The target is a peroxiredoxin from Hyphomicrobiales.

Target sequence: MKRFGSAAWSGALRDGGGSVSTESGALDEYAFTFFSRYGDKPGTNPEELIGAAHAACFTMSFVRMLGTANLVPEHLDARSEVEIEKDGEGFRITSVHLSVTAKIPGTDDETFQSLAHNAKAFCPVSKLMNVDISFEAKLVP

Starting minibinder sequence: GPPSPSEEERRRRLRRIINEIFEAALAILTKLLKKLAGKGKDKEAKAVDKLMDKIFDLMWDLLKALD

Here is the predicted structure of the unmutated complex.
């Protein structure tokens, strides 16, 4: 199964601009610039797109893990924060923090934590990353 | 302790203003760089490019401090 995303760019790095598109049209020529990535200008950036993909992948992996234990979540909220820092003359993604808050009838915290940590480990996007992924999971009543 | 919602809103506004100032400054310097390069003034163009790098580093550090 193949999926694609694409990007287009016009002009120089600091005063040009570009767009990001996805196969499904979830993004359709959505703007990004030097300043939406490295400043605070509106627009998308690679780091938030990685975070969205990671949160979605984790969410589906977690729902699958819960299903193996005959659990169905009432609600899951997952978030992946992707940090970029200066690295010599360039930049590096230095860390990722993944978190989930869940309402899951019929589970205790020990079972919840075990399934959540397995989902984090088995998520294909987690496996793609060569940085440390810090993880936090919270079960709500 | 953690910043209040109104403090968070003030920080977001300040970060946006900082971005606007630095983006405008870098746009002006980009026009100067292109003009110097077009006149064959390569030493001066390189100096302006280095200045732009320093200005970006300052913006980066300032925005990070307000994160």
């Amino acid at each position: 199964m193949k999926r694609f995303g694409s990007a287009a760019w016009s002009g120089a790095l600091r005063d040009g601009g570009g767009s990001v598109s996805t196969e499904s049209g979830a993004l359709d020529e959505y703007a990004f610039t030097f300043f939406s990535r490295y400043g605070d200008k509106p627009g998308t950036n690679p780091e938030e797109l990685i975070g969205a993909a990671h949160a979605a992948c984790f969410t589906m992996s977690f729902v699958r893990m819960l299903g193996t234990a005959n659990l169905v979540p009432e609600h899951l909220d997952a978030r992946s924060e992707v940090e970029i820092e200066k690295d010599g003359e360039g930049f590096r993604i230095t860390s990722v923090h993944l978190s989930v808050t869940a309402k899951i009838p019929g589970t205790d915290d020990e079972t919840f934590q075990s399934l959540a940590h397995n989902a984090k480990a088995f998520c294909p996007v987690s496996k793609l990353m060569n940085v440390d992924i810090s993880f936090e999971a919270k079960l709500v009543p | 302790g953690p910043p209040s919602p109104s403090e968070e809103e003030r920080r977001r506004r300040l970060r946006r203003i900082i971005n606007e100032i630095f983006e405008a400054a870098l746009a002006i310097l980009t026009k100067l760089l292109k003009k110097l390069a077009g006149k064959g003034k390569d030493k001066e163009a390189k100096a302006v490019d280095k200045l732009m790098d320093k200005i970006f580093d300052l913006m980066w550090d300032l925005l990070k401090a307000l994160d």

All structures and binding effects described here are computed predictions, not lab measurements.

## Variant 1: R15F, R16K, T30S

The starting design is the first template, meaning the best design so far. On binder helix 1, R15 forms a salt bridge with target D40, R16 grazes that same aspartate, and T30 rests against target D15.

These substitutions are predicted to make the design bind worse, so they are dropped. No reliable bound structure emerges, but losing the salt bridge is a plausible cause.

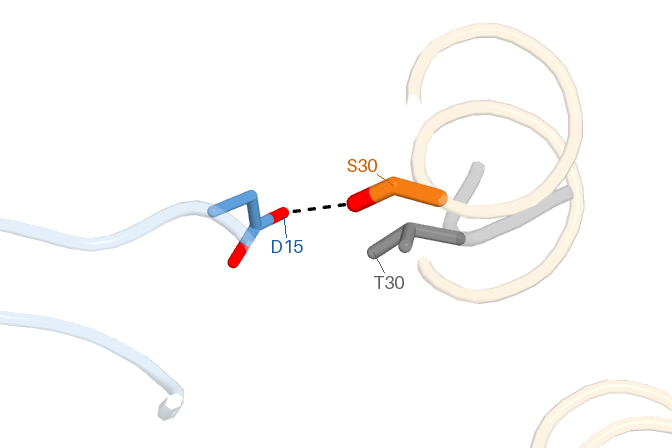
T30S beside target D15, with the old side chain in gray, the new one in orange and the target in blue. The close-ups each come from a single predicted structure, whose polar contacts are dashed; the text goes by what most predictions agree on, which may be fewer bonds.

## Variant 2: E23Q, K34L

Both substitutions remove a charge from helix 1. Binder E23 lies against target F35 and pairs with target K41, while binder K34 pairs with target D15.

Of the two designs, the template is the better predicted binder. The variant's placement is uncertain, though neither glutamine nor leucine can form a salt bridge, which may explain the loss.

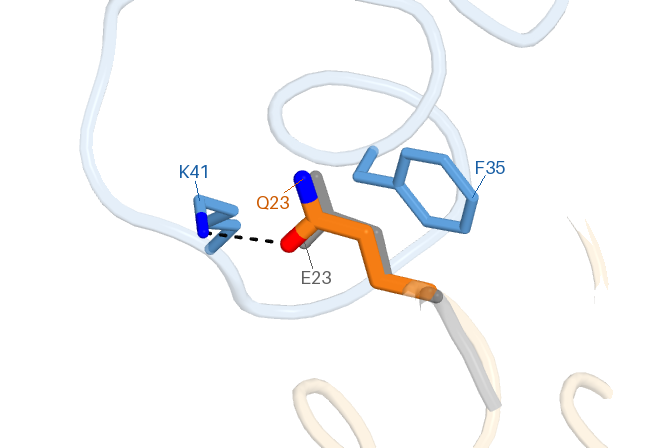
E23Q with target F35 and K41.

## Variant 3: R12Q, N19T, D53L

On helix 1, R12 just brushes target D40, and N19 contacts target D40 and K41, hydrogen bonding to the D40 backbone. On helix 2, D53 pairs with target R14.

The short version: no real change in predicted binding, so the template stays. T19 keeps the hydrogen bond and also reaches target F35 and G39, whereas L53 makes no lasting contact. A gain and a loss may be cancelling.

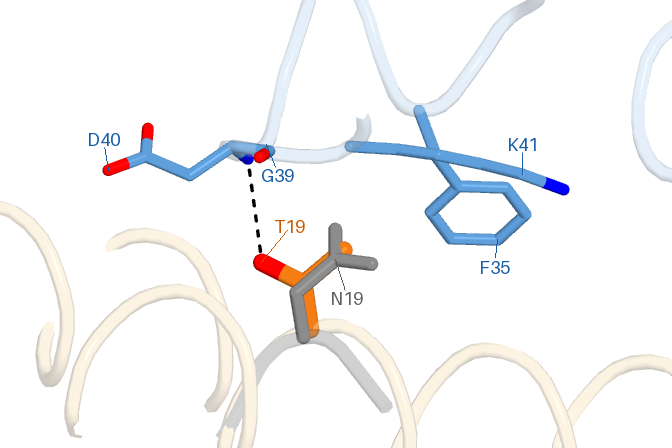
N19T with target F35, G39, D40 and K41.

## Variant 4: L26V, F56A

Two hydrophobic side chains shrink. L26 on helix 1 touches target F35, and F56 on helix 2 sits among target F34, Y38 and F91.

Bottom line: modelled binding is about the same, and neither substitution is kept. A56 retains only target F34, while V26 touches target R14 as well as F35, and binder M59 picks up target G39. Those additions might offset the missing ring.

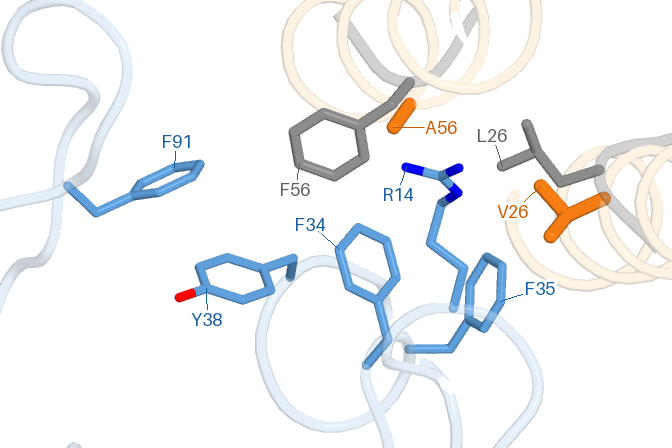
F56A and L26V with target R14, F34, F35, Y38 and F91.

## Variant 5: T30E, D49N, M52W

These positions face one target loop. T30 on helix 1 touches target D15. On helix 2, D49 forms a salt bridge with target R14, and M52 leans on the same arginine.

Together the substitutions make the design bind far better in the prediction, and it becomes the template. E30 now pairs with target R14, despite sitting near the negative target D15, and N49 hydrogen bonds to the arginine. W52 spans target R14 and F34, probably because a broad indole suits both a flat guanidinium group and an aromatic ring. The individual contributions are not separated here.

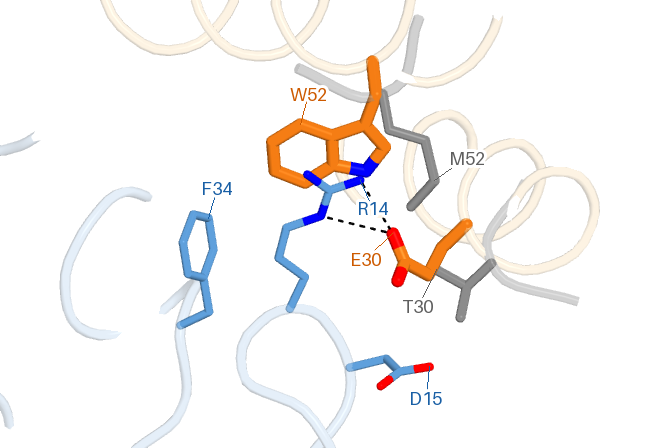
T30E and M52W with target R14, D15 and F34.

## Variant 6: N19W, L26R, F56Y

Binder N19 hydrogen bonds to the target D40 backbone, L26 covers target F35, and F56 meets target F34, Y38 and F91.

Between template and variant, the template is predicted to bind far better. There is no dependable model of the new contacts. All three side chains grow, so crowding is possible, and arginine would bring a charge to a hydrophobic spot.

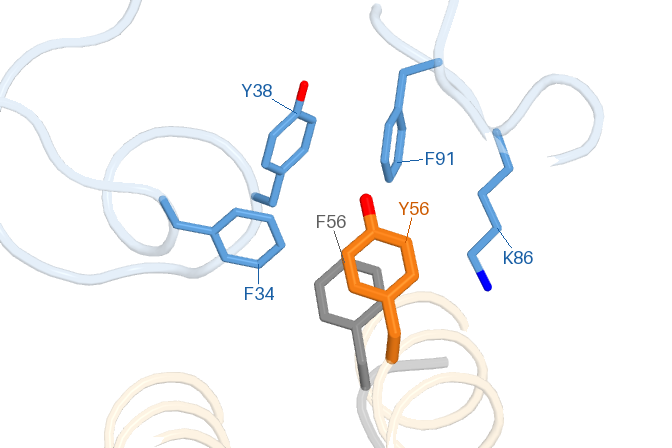
F56Y, overlaid on the template's pose, with target F34, Y38, K86 and F91.

## Variant 7: R15E, E23K

This reverses two charges on helix 1, where R15 pairs with target D40 and E23 with target K41.

In short, expect much worse binding; the template is unchanged. The variant cannot be placed with confidence. The binder's net charge is the same, but in the old arrangement each new residue would face a like charge, so local repulsion is the likely problem.

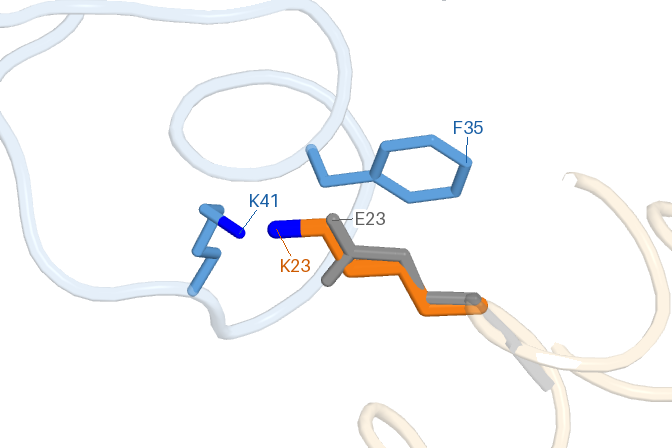
E23K, superimposed on the template's pose, with target F35 and K41.

## Variant 8: R15K, N19G, E23L

Binder R15, N19 and E23 line one face of helix 1, holding target D40 and K41 through salt bridges and a backbone hydrogen bond.

The bottom line is far poorer computed binding. K15 and G19 scarcely reach target D40, and L23 still lies against target F35 and K41 but cannot pair charges. Binder W52 and F56 both gain contact with target F35, which apparently does not make up for the lost polar interactions.

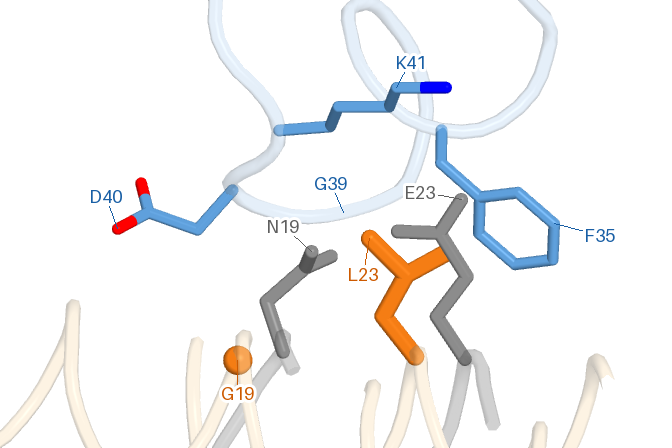
E23L and N19G with target F35, G39, D40 and K41.

## Variant 9: E23K, E30Y, D57Q

Three binder acids change, each the partner of a positive target residue: E23 of K41, E30 of R14, and D57, on helix 2, of K86.

This set makes predicted binding much weaker, and no trustworthy pose results. Giving up all these salt bridges while pointing a lysine at target K41 seems the likely reason.

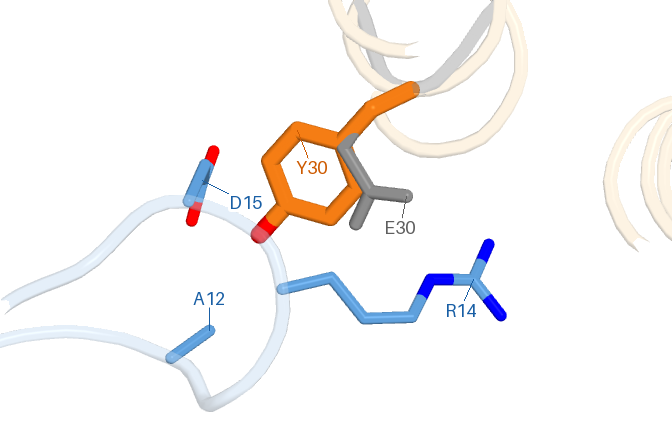
E30Y, laid over the template's pose, with target A12, R14 and D15.

## Variant 10: N19T, D67Q

Binder N19 contacts target D40 and K41. D67, at the binder's C-terminus, has no consistent contact with the target.

Of the two, the variant is the better predicted binder and takes over as template. T19 preserves the hydrogen bond to the target D40 backbone and adds target F35 and G39, while Q67 stays unengaged. Threonine offers both a hydroxyl and a methyl group, which plausibly suits this partly polar site, although an effect from D67Q cannot be excluded.

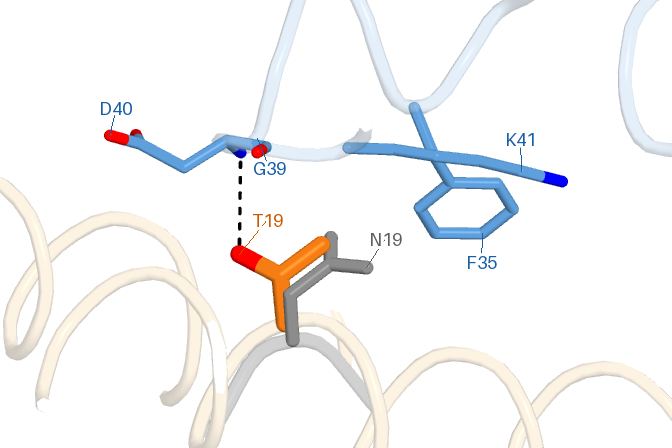
N19T beside target F35, G39, D40 and K41.

## Variant 11: R12F, I28V

Both positions are on helix 1, and neither steadily touches the target in the current template.

The short version: better predicted binding, and both substitutions carry forward. F12 only skims target D40, and V28 makes no stable contact, so the contacts do not explain the gain.

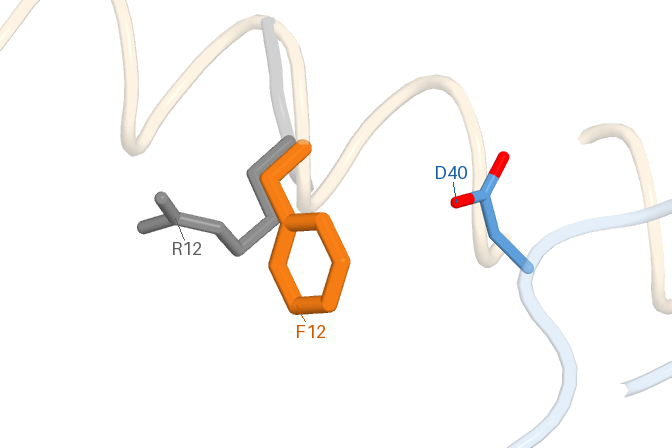
R12F with target D40.

## Variant 12: E23D, L33D, W60G

On helix 1, E23 engages target F35 and K41, and L33 grazes target R14. On helix 2, W60 spreads across target Y38, I84, E85, K86 and F91.

Bottom line: modelled binding is far poorer, so the template stands. The bound geometry is unresolved. Glycine removes a large packing surface and tends to destabilize helices, but the shorter acid at 23 or the new charge at 33 could also contribute.

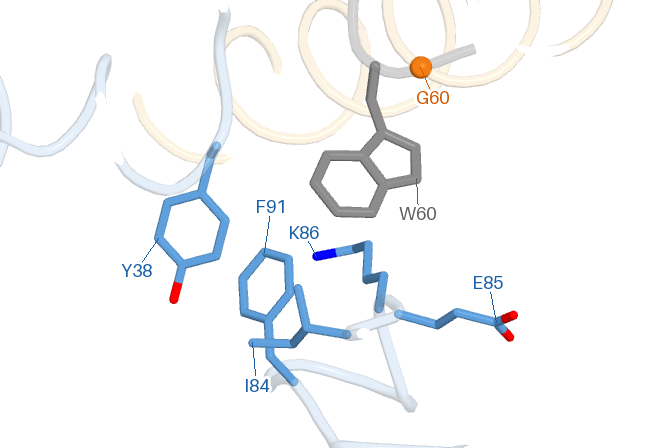
W60G with target Y38, I84, E85, K86 and F91.

## Variant 13: F12K, W52M, L63V

Binder F12 lightly touches target D40. On helix 2, W52 bridges target R14 and F34, and L63 rests on target G39.

The substitutions are predicted to make the design bind far worse. M52 keeps target R14 but loses F34, V63 falls out of steady contact, and K12 remains marginal. Binder R16 and E30 also lose their packing against target D40 and R14, respectively. This fits an important role for the tryptophan, without isolating it.

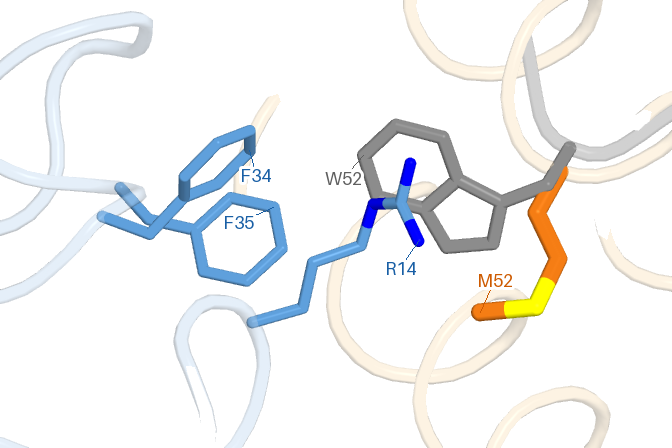
W52M with target R14, F34 and F35.

## Variant 14: D57S, W60F

On helix 2, D57 forms a salt bridge with target K86, and W60 covers target Y38, I84, E85, K86 and F91.

Neither design is clearly the better predicted binder, so the template stays. S57 hydrogen bonds to target K86, and F60 holds on to target Y38, K86 and F91. A smaller ring and a neutral polar partner appear to be enough here.

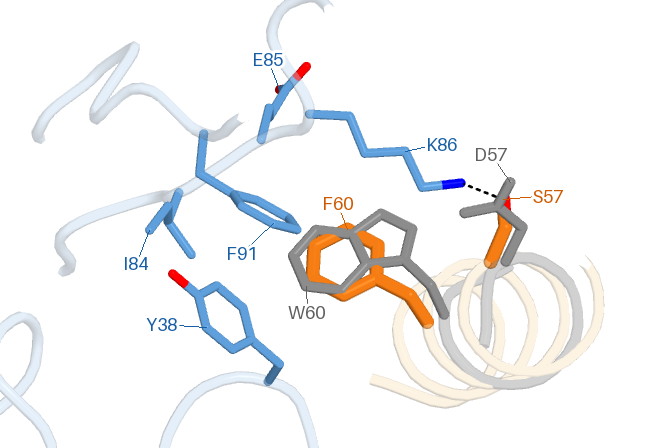
W60F and D57S with target Y38, I84, E85, K86 and F91.

## Variant 15: D53E, F56W

Two helix 2 residues grow while keeping their character. D53 pairs with target R14, and F56 nestles against target F34, Y38 and F91.

In short, binding is expected to be worse. W56 adds target K86, but E53 hardly reaches target R14, and binder E30 loses its packing on that arginine. The extra bulk may disturb the fit around it.

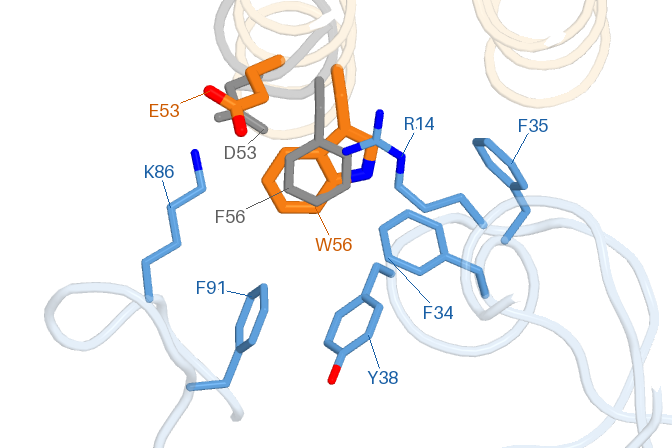
F56W and D53E with target R14, F34, F35, Y38, K86 and F91.

## Variant 16: R15Q, D57E, K64L

Each original residue makes a salt bridge: R15 on helix 1 with target D40, and D57 and K64 on helix 2 with target K86 and E85, respectively.

The upshot is much poorer predicted binding. Q15 still touches target D40 but lacks the charge, E57 only brushes target K86, and L64 has no steady partner. Losing these ion pairs together probably accounts for the drop.

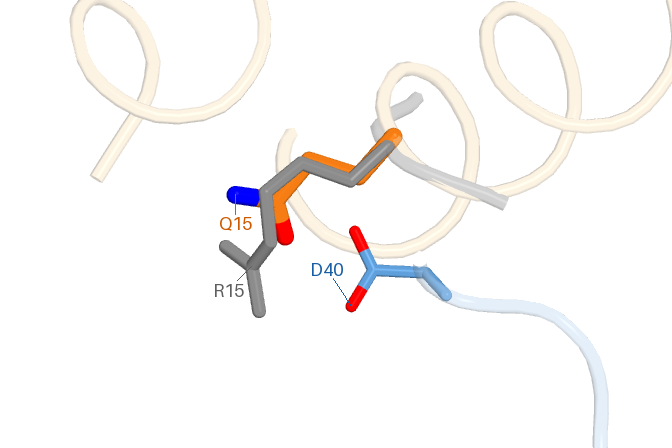
R15Q with target D40.

## Variant 17: D57S, W60F, D61Y

This repeats variant 14 and adds D61Y on the same helix. In the template, D57 and D61 both pair with target K86, and W60 covers target Y38, F91 and I84 through K86.

The combination makes the design bind better in the prediction, and it becomes the template. S57 hydrogen bonds to target K86, Y61 lies against that lysine, and F60 contacts target Y38, E85, K86 and F91. Since the other two substitutions were neutral together, D61Y appears to make the difference in this setting, perhaps by laying a ring along the lysine's hydrocarbon stem.

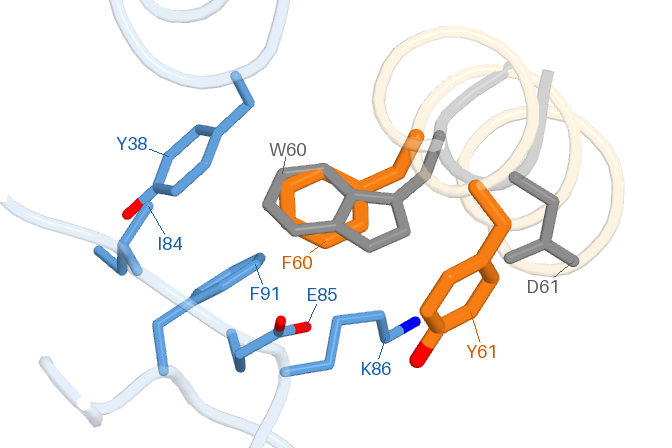
W60F and D61Y with target Y38, I84, E85, K86 and F91.

## Variant 18: K41F, L63V

The binder's own K41 is in a loop and has no regular target contact. L63 on helix 2 touches target G39.

Of the two, the template is expected to bind better. V63 still reaches target G39, and F41 finds no partner. Binder F60 loses target E85 while binder F12 settles against target D40, shifts that do not clearly explain the decline.

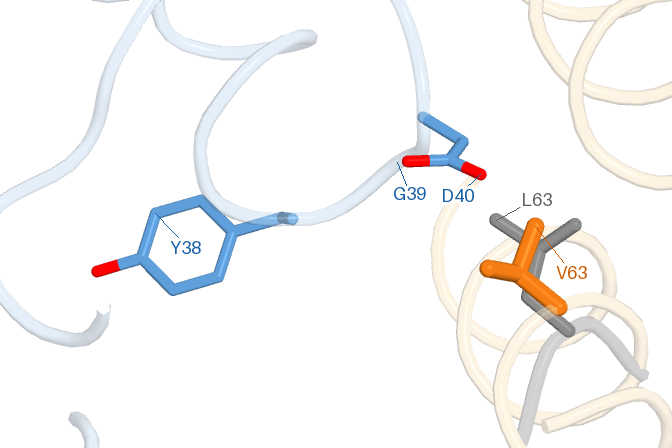
L63V with target Y38, G39 and D40.

## Variant 19: R10E, L14Q, L63V

Binder R10 and L14, early in helix 1, make no persistent target contact, while L63 sits against target G39.

The short version: predicted binding is essentially unchanged, and the template stays. E10 and Q14 remain unengaged, V63 keeps target G39, and F60 again loses target E85. That points toward K41F as the trouble in variant 18, unless the helix 1 substitutions mask a cost of valine here.

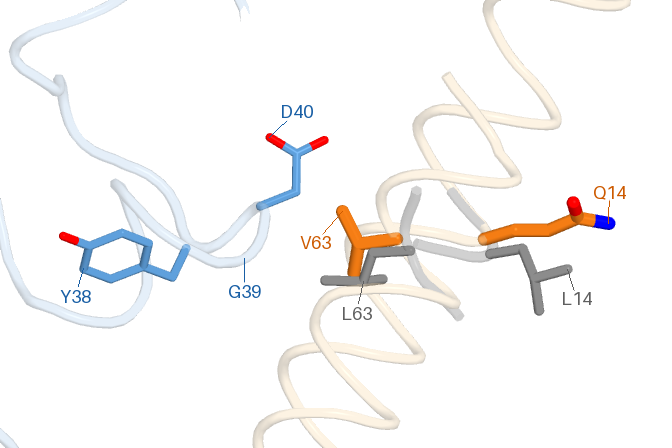
L63V and L14Q with target Y38, G39 and D40.

## The final design and the target's preferences

The best design overall is variant 17, predicted to bind far better than the start, with a confidently modelled interface. It carries R12F, N19T, I28V, T30E, D49N, M52W, D57S, W60F, D61Y and D67Q.

Final sequence: GPPSPSEEERRFRLRRIITEIFEAALAVLEKLLKKLAGKGKDKEAKAVNKLWDKIFSLMFYLLKALQ

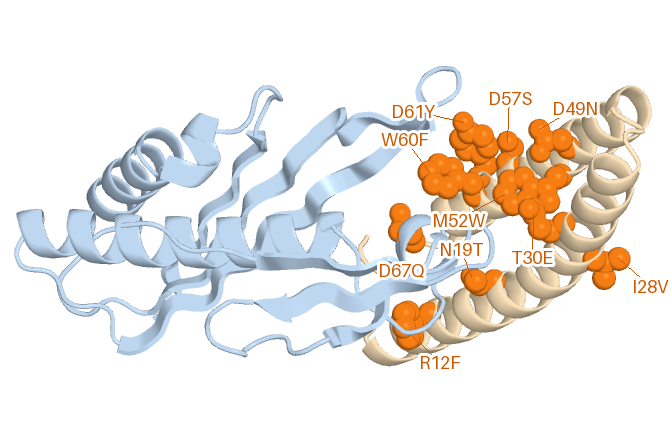
The whole final complex, with the target pale blue, the binder pale orange and side chains that differ from the start as orange spheres.

On helix 1, the predictions favor matched charges: arginine at 15 for target D40 and glutamate at 23 for target K41, with threonine between them at 19 for packing and a backbone hydrogen bond. Every variant altering 15 or 23 fares worse, though always alongside other substitutions. Around target R14, the favored set is glutamate at 30, asparagine at 49 and tryptophan at 52, which also reaches target F34. Binder lysines at 34 and 64 pair with target D15 and with target E83 and E85, respectively.

The target's aromatic residues F34, F35, Y38 and F91 are met by hydrophobic side chains at binder positions 26, 52, 56, 59 and 60. Bigger is not automatically better: phenylalanine suffices at 60, and alanine is tolerated at 56 alongside V26. Target K86 does not seem to need an acid, being well served by serine at 57 and tyrosine at 61.

The predictions argue against reversing or neutralizing the helix 1 charges that pair with the target, shedding several salt bridges without replacement contacts, enlarging several interface residues at once, and giving up the aromatic ring at 52 or 60.